The binder covers a patch of a divalent cation tolerance protein from Roseobacteraceae, where two helical stretches, their neighboring loops and a little strand surface come together. The patch mixes small alanines and glycines with prolines and charged side chains.

The target sequence is: MTVPAPADRYAIESGTILVVEVPASTATRVRRAIEDAAGLGYGDYDRVSFTSAEGIQRFRTLPTARNPATEDVVEARVLSLRVFLPDAALEPALRAIYATHPYEEPVILLSPGHRALHRRGLDEDNPNRLWNGPAPDWID

The binder is a nanobody, and it starts as: EVQLVESGGGVVQPGGSLRLSCVASRIRVRRNTWAWYRQTPGNQRDWLATILINGATFYADSVKGRFTVSRDNAKNTVYLQMNSLRPEDTALYYCRDLNRDYWGQGTLVTVSS

In silico complex, binder last:
Amino acid sequence: MTVPAPADRYAIESGTILVVEVPASTATRVRRAIEDAAGLGYGDYDRVSFTSAEGIQRFRTLPTARNPATEDVVEARVLSLRVFLPDAALEPALRAIYATHPYEEPVILLSPGHRALHRRGLDEDNPNRLWNGPAPDWID
Amino acid sequence: EVQLVESGGGVVQPGGSLRLSCVASRIRVRRNTWAWYRQTPGNQRDWLATILINGATFYADSVKGRFTVSRDNAKNTVYLQMNSLRPEDTALYYCRDLNRDYWGQGTLVTVSS
Repeated sequence: MTVPAPADRYAIESGTILVVEVPASTATRVRRAIEDAAGLGYGDYDRVSFTSAEGIQRFRTLPTARNPATEDVVEARVLSLRVFLPDAALEPALRAIYATHPYEEPVILLSPGHRALHRRGLDEDNPNRLWNGPAPDWID
Repeated sequence: EVQLVESGGGVVQPGGSLRLSCVASRIRVRRNTWAWYRQTPGNQRDWLATILINGATFYADSVKGRFTVSRDNAKNTVYLQMNSLRPEDTALYYCRDLNRDYWGQGTLVTVSS
């Protein structure tokens, strides 16, 4: 896949999309470790990440694991934490995850990818923006 | 406004050394994660080195052992010490604030005999 050319409204950066599956009880700890290591800058914002709702992670432990082997598939509740990493941040983020994640073998998926970053000063009259004087444009 | 100004580039012979500086204004170096990159004409910027808030450092394989990233929080400056320079190190060098995703203007390093 070729890298798209920049446009007037946005620029494109190549990097890595990282997803780590983590129990809800430790997700804040792992997220903060990644933030501290990688900054997670995205335009005029930092510490930018996405956390999913909980899902079901499935596995069996094999005799070579530190955990006791199981005959049946274990179902564990985890959520996905997703970040975009420029190349400068990949190794720091991985080391932070391994240092703070509760599992012997955390599930960490890495995909090469791109992100778009806005360029200021354009598209100022766009009616789809939730921009208005003193109010923030996010919904909480 | 936040500004990052690189300096310290120049012409040097192979095997030589340079120290690059990145002076930040209106942001504290100690509060963010910083990286150095370089770029040759017609190519993407290549990551070289990263220094974390806690002071830990990481390097691309191409420069490991030759380059050292550091910072001086009192001077609000990030450094790149470049030793054992090679002709292939010739490039425009940038610092980057990974928290704000902000770049400096670059400083040119030329390694030639």

Residues are numbered sequentially along each chain, without an antibody numbering scheme. Nothing here is measured in a lab: every structure and every outcome comes from computational prediction. Each design makes one swap in the parent sequence, meaning the best one so far.

## Asn99 to Asp

Is Asn99 to Asp a good idea or a bad idea for predicted binding? A bad idea: predicted binding drops sharply, and the parent sequence keeps Asn99.

In CDR3, Asn99 rests against the target's Gly39 and Asp46 and forms a hydrogen bond with Asp46. Aspartate has nearly the same shape, but trades the amide's hydrogen bond donor for a negative charge. The new design has no reliable modelled placement, so we can only infer that it loses the bond and is repelled by Asp46.

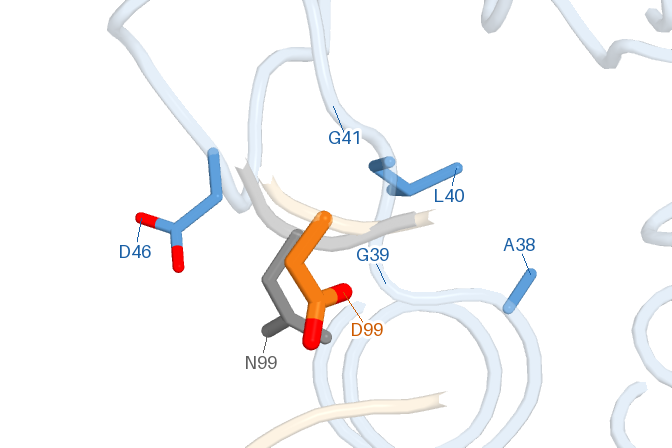
Asn99 to Asp, with the old side chain in gray, the new one in orange, and the target's Ala38, Gly39, Leu40, Gly41 and Asp46 in blue. Dashes in these pictures mark polar contacts in a single prediction; the description keeps to bonds found in a majority of the models.

## Phe58 to Pro

Does Phe58 to Pro sacrifice predicted binding strength? Yes, a great deal of it, so Phe58 stays.

This CDR2 ring lies across Glu91, Pro92 and Arg95 on a target helix. With proline, the complex cannot be modelled with confidence. Proline offers much less surface and restricts the binder's backbone, and either effect could account for the loss.

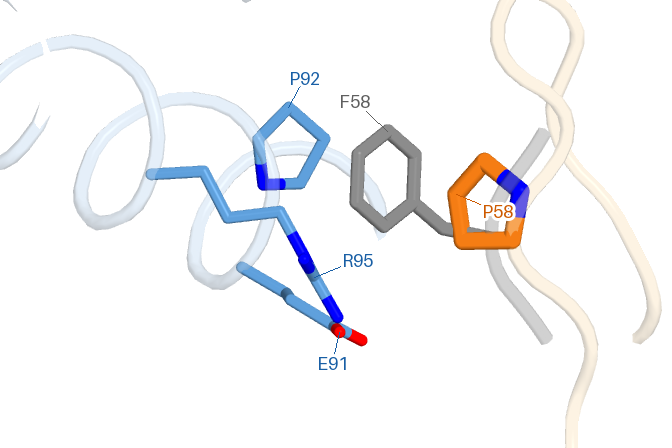
Phe58 to Pro beside the target's Glu91, Pro92 and Arg95.

## Thr33 to Val

Should we consider Thr33 to Val a downgrade from the parent sequence? No, it is a large predicted upgrade, and Val33 is carried forward.

In CDR1, Thr33 hydrogen bonds to the target's backbone at Asp36 and Ala37. Valine has a methyl in place of the hydroxyl, so it gives up that bonding and nestles against the target's Ala38. This alanine-rich spot probably suits a small nonpolar group better. A hydrogen bond is not always a net gain, since a polar group must shed water to make it.

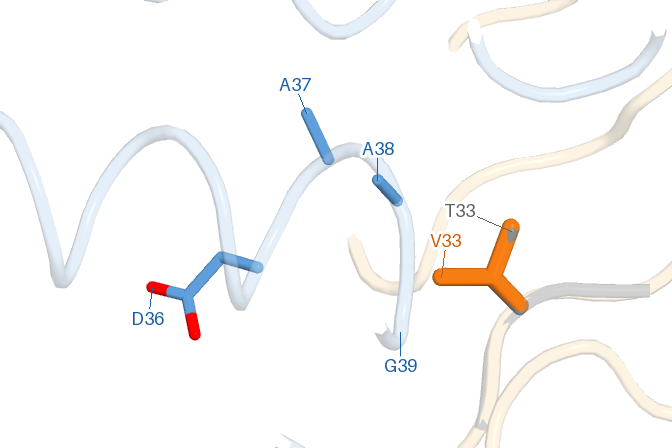
Thr33 to Val beside the target's Asp36, Ala37, Ala38 and Gly39.

## Arg96 to Tyr

In which direction does Arg96 to Tyr move predicted binding? In neither to any real extent, so the parent sequence keeps Arg96.

This CDR3 arginine forms a salt bridge with the target's Glu13 and touches Pro86, but also sits near the positive Arg115. Tyrosine keeps the Pro86 contact and removes both the attraction and the repulsion. Elsewhere, the binder's Tyr37 gains a hydrogen bond to the backbone of the target's Ala88, and the binder's Leu98 reaches the target's Pro86 and Ala89. The gains and losses appear to cancel.

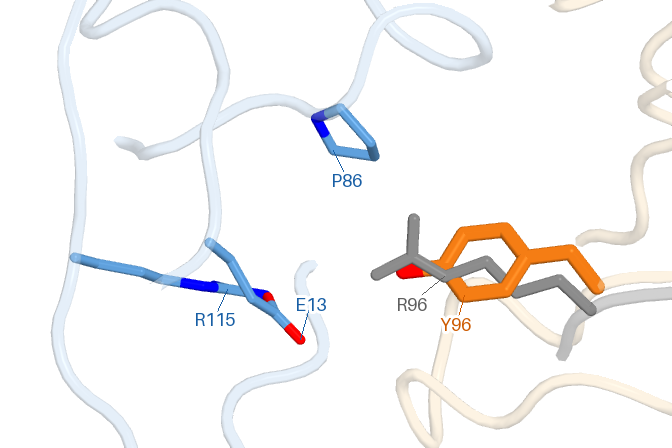
Arg96 to Tyr beside the target's Glu13, Pro86 and Arg115.

## Phe58 to Trp

What does Phe58 to Trp do to the predicted strength of the complex? It weakens it greatly, and the swap is dropped.

Tryptophan touches the same target residues as phenylalanine: Glu91, Pro92 and Arg95. The binder's Ile53 even gains a contact with the target's Asp36. These contacts do not explain the loss, though the larger ring may sit less comfortably on the helix.

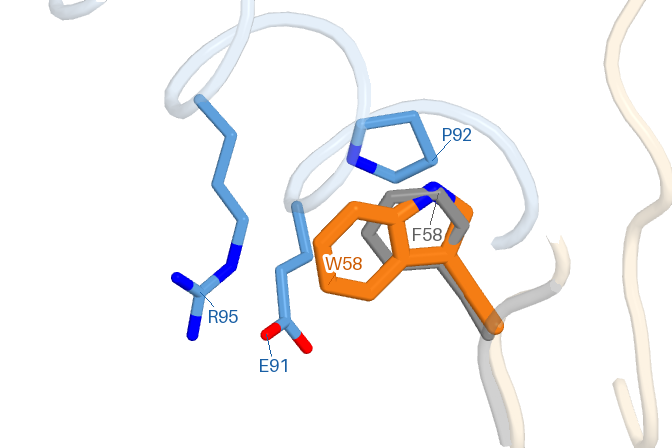
Phe58 to Trp beside the target's Glu91, Pro92 and Arg95.

## Val33 to Leu

Is Val33 to Leu likely to gain or lose predicted affinity? It is likely to lose a lot, so Val33 remains.

Valine sits against the target's Ala38, whereas the leucine design finds no dependable docking arrangement. Leucine is also nonpolar, but it is longer and branches farther from the backbone. Together with the threonine result, this suggests that position 33 needs a side chain that is both nonpolar and compact.

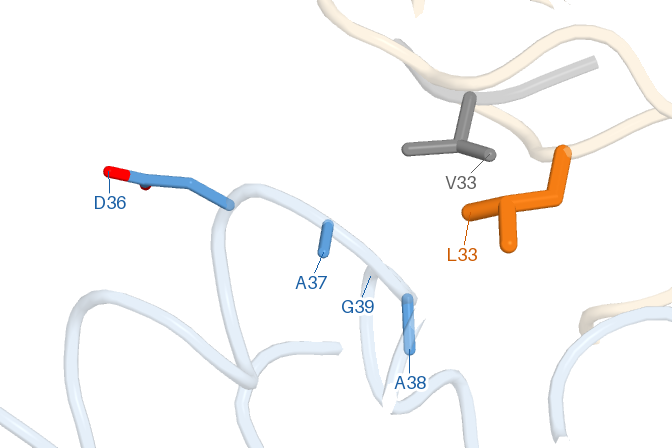
Val33 to Leu beside the target's Asp36, Ala37, Ala38 and Gly39.

## Thr50 to Gly

How about Thr50 to Gly: good or bad for predicted binding? Bad; it falls steeply, and the parent sequence keeps Thr50.

This CDR2 threonine hydrogen bonds to the backbone of the target's Ala88. Glycine has no side chain to do that, and the binder's position becomes uncertain in the model. The missing bond, an empty space and a more flexible backbone may all contribute.

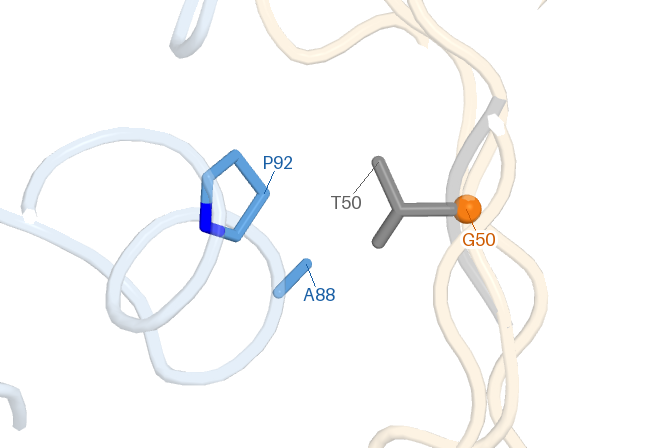
Thr50 to Gly, laid onto the parent sequence's pose, beside the target's Ala88 and Pro92.

## Leu98 to Trp

Does Leu98 to Trp cost any predicted binding strength? Yes, the cost is large, and Leu98 stays.

In CDR3, Leu98 leans on the target's Ala88 while its backbone hydrogen bonds to the backbone of the target's Gly41. The tryptophan design yields no trustworthy complex. Tryptophan could in principle make the same backbone bond, so the likelier problem is bulk that pushes the loop out of place.

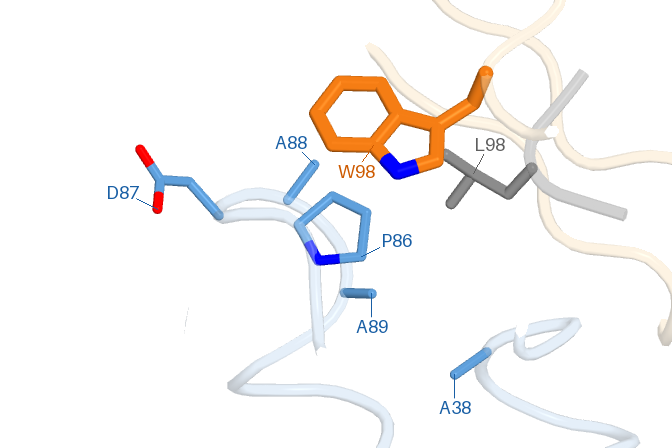
Leu98 to Trp beside the target's Ala38, Pro86, Asp87, Ala88 and Ala89.

## Leu52 to Phe

Would Leu52 to Phe count as a step down from the parent sequence? Yes, a large predicted step down, so it is not kept.

Leu52, in CDR2, touches the target's Ala37 on one helix and Pro92 on the other. With phenylalanine, the prediction does not settle on a binding position. A broad, rigid ring is plausibly too much for the space between them.

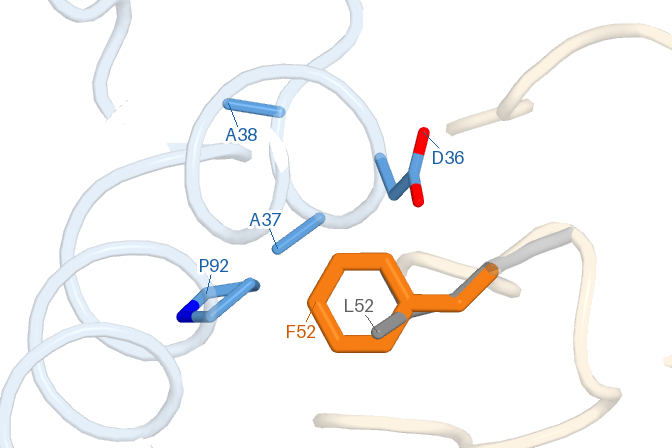
Leu52 to Phe, laid onto the parent sequence's pose, beside the target's Asp36, Ala37, Ala38 and Pro92.

## Ile53 to Lys

Which way does predicted binding go with Ile53 to Lys? Upward: it improves, and Lys53 joins Val33 in the parent sequence.

This CDR2 isoleucine only grazes the target's Asp36 and Arg47. Lysine's long, positive side chain forms a salt bridge with Asp36. It also comes near the like charge of Arg47, but the attraction seems to outweigh the repulsion.

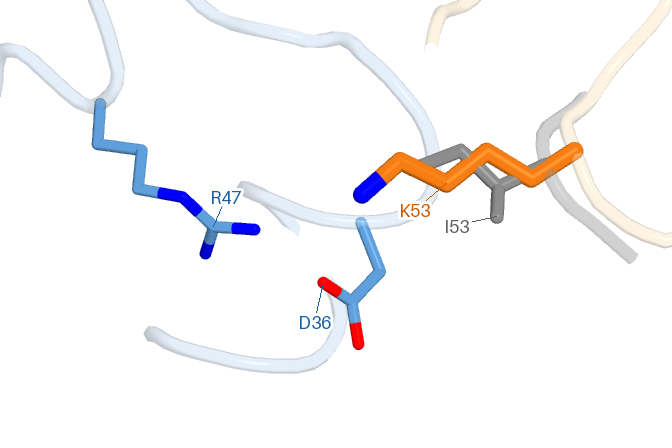
Ile53 to Lys beside the target's Asp36 and Arg47.

## Phe58 to Trp, with Lys53

With Lys53 in place, how does Phe58 to Trp affect the modelled strength of the complex? It weakens it, though less severely than before, and Phe58 stays.

Both rings again lie against the target's Glu91, Pro92 and Arg95, so the contacts leave the difference unexplained. Seeing a loss in two parent sequences supports the inference that phenylalanine fits this surface better.

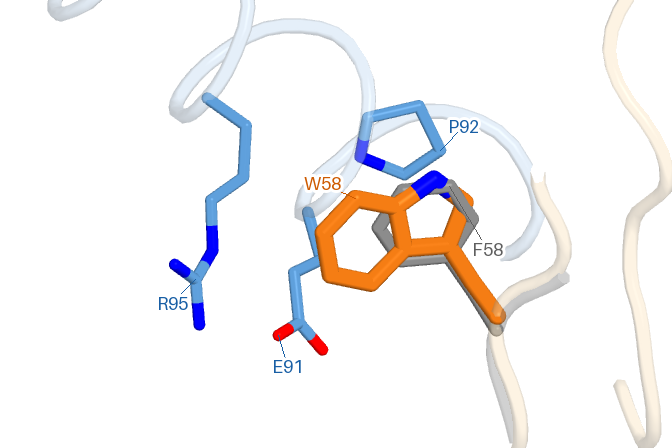
Phe58 to Trp in the Lys53 design, beside the target's Glu91, Pro92 and Arg95.

## Leu52 to Thr

Should we expect Leu52 to Thr to gain or lose affinity? We should expect a gain, and Thr52 is carried forward.

Threonine keeps leucine's contact with the target's Ala37 but no longer reaches Pro92. Meanwhile, the binder's Val33 gains contacts with the target's Ala37 and Gly39, and the binder's framework Tyr37 picks up a hydrogen bond to the target's Asp87. The more compact side chain may let its neighbors settle closer, which would also fit the loss seen with phenylalanine.

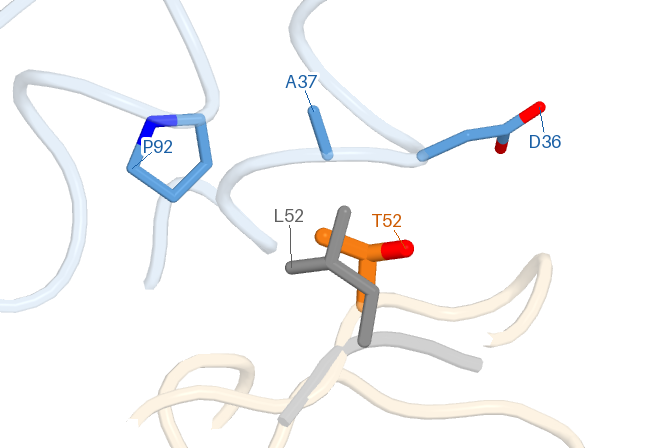
Leu52 to Thr beside the target's Asp36, Ala37 and Pro92.

## Asp101 to Glu

Is Asp101 to Glu a good move or a bad one for predicted binding? Neither, really. It holds steady, and the parent sequence keeps Asp101.

In the starting design, this CDR3 aspartate forms a salt bridge with the target's Arg115, but in the current parent sequence it merely brushes Gly43. The longer glutamate touches the target's Gly43 and Leu117 while approaching the negative Glu13. Repulsion may offset the added contact, or this position may simply matter little.

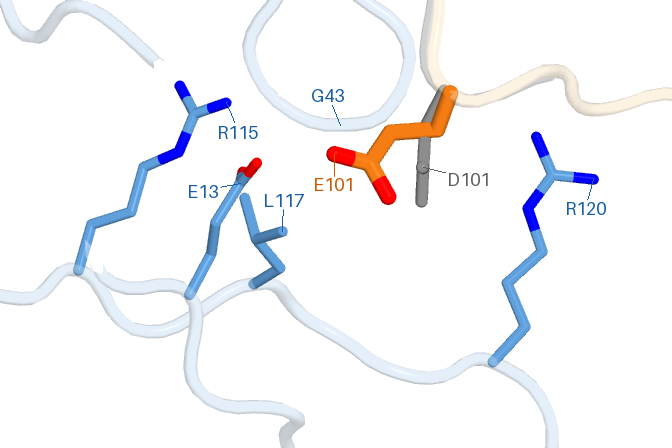
Asp101 to Glu beside the target's Glu13, Gly43, Arg115, Leu117 and Arg120.

## Ala35 to Leu

Does Ala35 to Leu give up predicted binding strength? Yes, by a wide margin, so Ala35 stays.

This CDR1 alanine makes only glancing contact with the target's Ala88, and the leucine design cannot be placed on the target with any certainty. Slight contact need not mean spare room. Leucine may crowd Ala88 or the binder's own side chains around it.

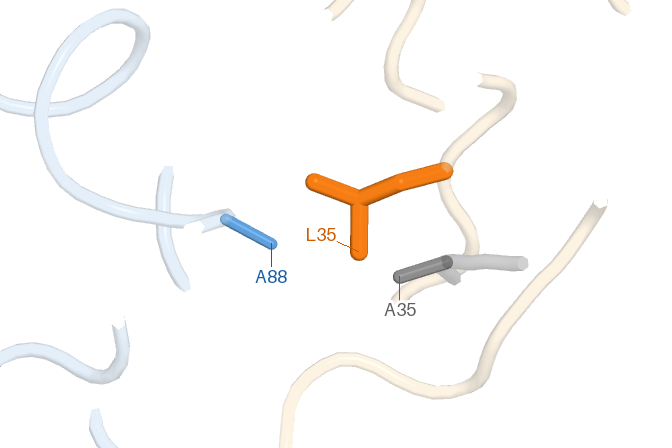
Ala35 to Leu beside the target's Ala88.

## Thr52 to Ile

Is Thr52 to Ile a downgrade from the parent sequence? No, it is predicted to be essentially a lateral move, and Thr52 is retained.

Isoleucine keeps the contact with the target's Ala37 and reaches Pro92, while the binder's Thr50 loses its own contact with Pro92. One contact seems to replace another. The hydroxyl of Thr52 therefore looks dispensable, and size alone cannot explain threonine's advantage over leucine, since isoleucine is as large as leucine. Threonine and isoleucine both branch next to the backbone, and that shape may be what fits.

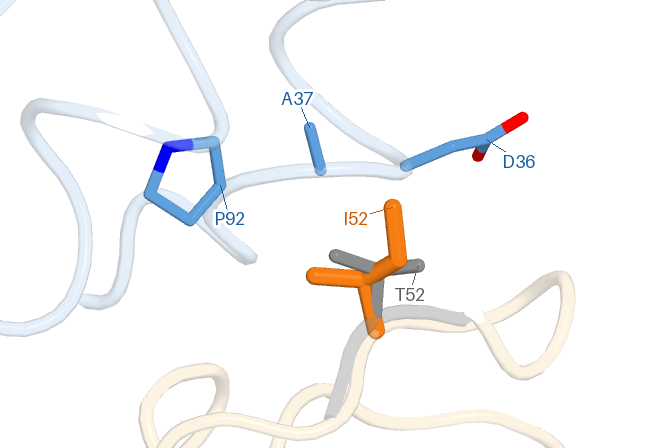
Thr52 to Ile beside the target's Asp36, Ala37 and Pro92.

## What this target wants

The best design overall carries Thr33 to Val, Leu52 to Thr and Ile53 to Lys. It has a confidently modelled interface and is predicted to bind far better than the starting design.

Its sequence is: EVQLVESGGGVVQPGGSLRLSCVASRIRVRRNVWAWYRQTPGNQRDWLATITKNGATFYADSVKGRFTVSRDNAKNTVYLQMNSLRPEDTALYYCRDLNRDYWGQGTLVTVSS

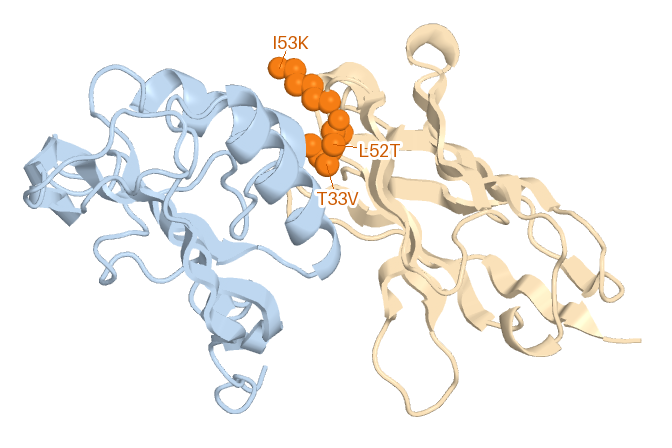
The whole final complex, with the target in pale blue, the binder in pale orange and the side chains that differ from the start as orange spheres.

The predictions favor compact side chains against the target's helices: nonpolar Val33 over Ala37, Ala38 and Gly39, and threonine or isoleucine at binder position 52 beside Ala37. Around the target's Ala88, they favor keeping the binder's small Ala35, medium-sized Leu98 and hydrogen-bonding Thr50. The framework's Tyr37 and Trp47 also meet the target's Asp87 and Ala88, though neither is varied here. Over the target's Glu91, Pro92 and Arg95, phenylalanine is the preferred choice among those tried at binder position 58.

The target's aspartates appear to want complementary partners: positive Lys53 for Asp36, and the neutral amide of Asn99 for Asp46. Binder positions 96 and 101 tolerate the swaps tried, with no predicted gain. The predictions argue against extra bulk at binder positions 33, 35 and 98, an aromatic ring at 52, glycine at 50, proline or tryptophan at 58, and a negative charge at 99.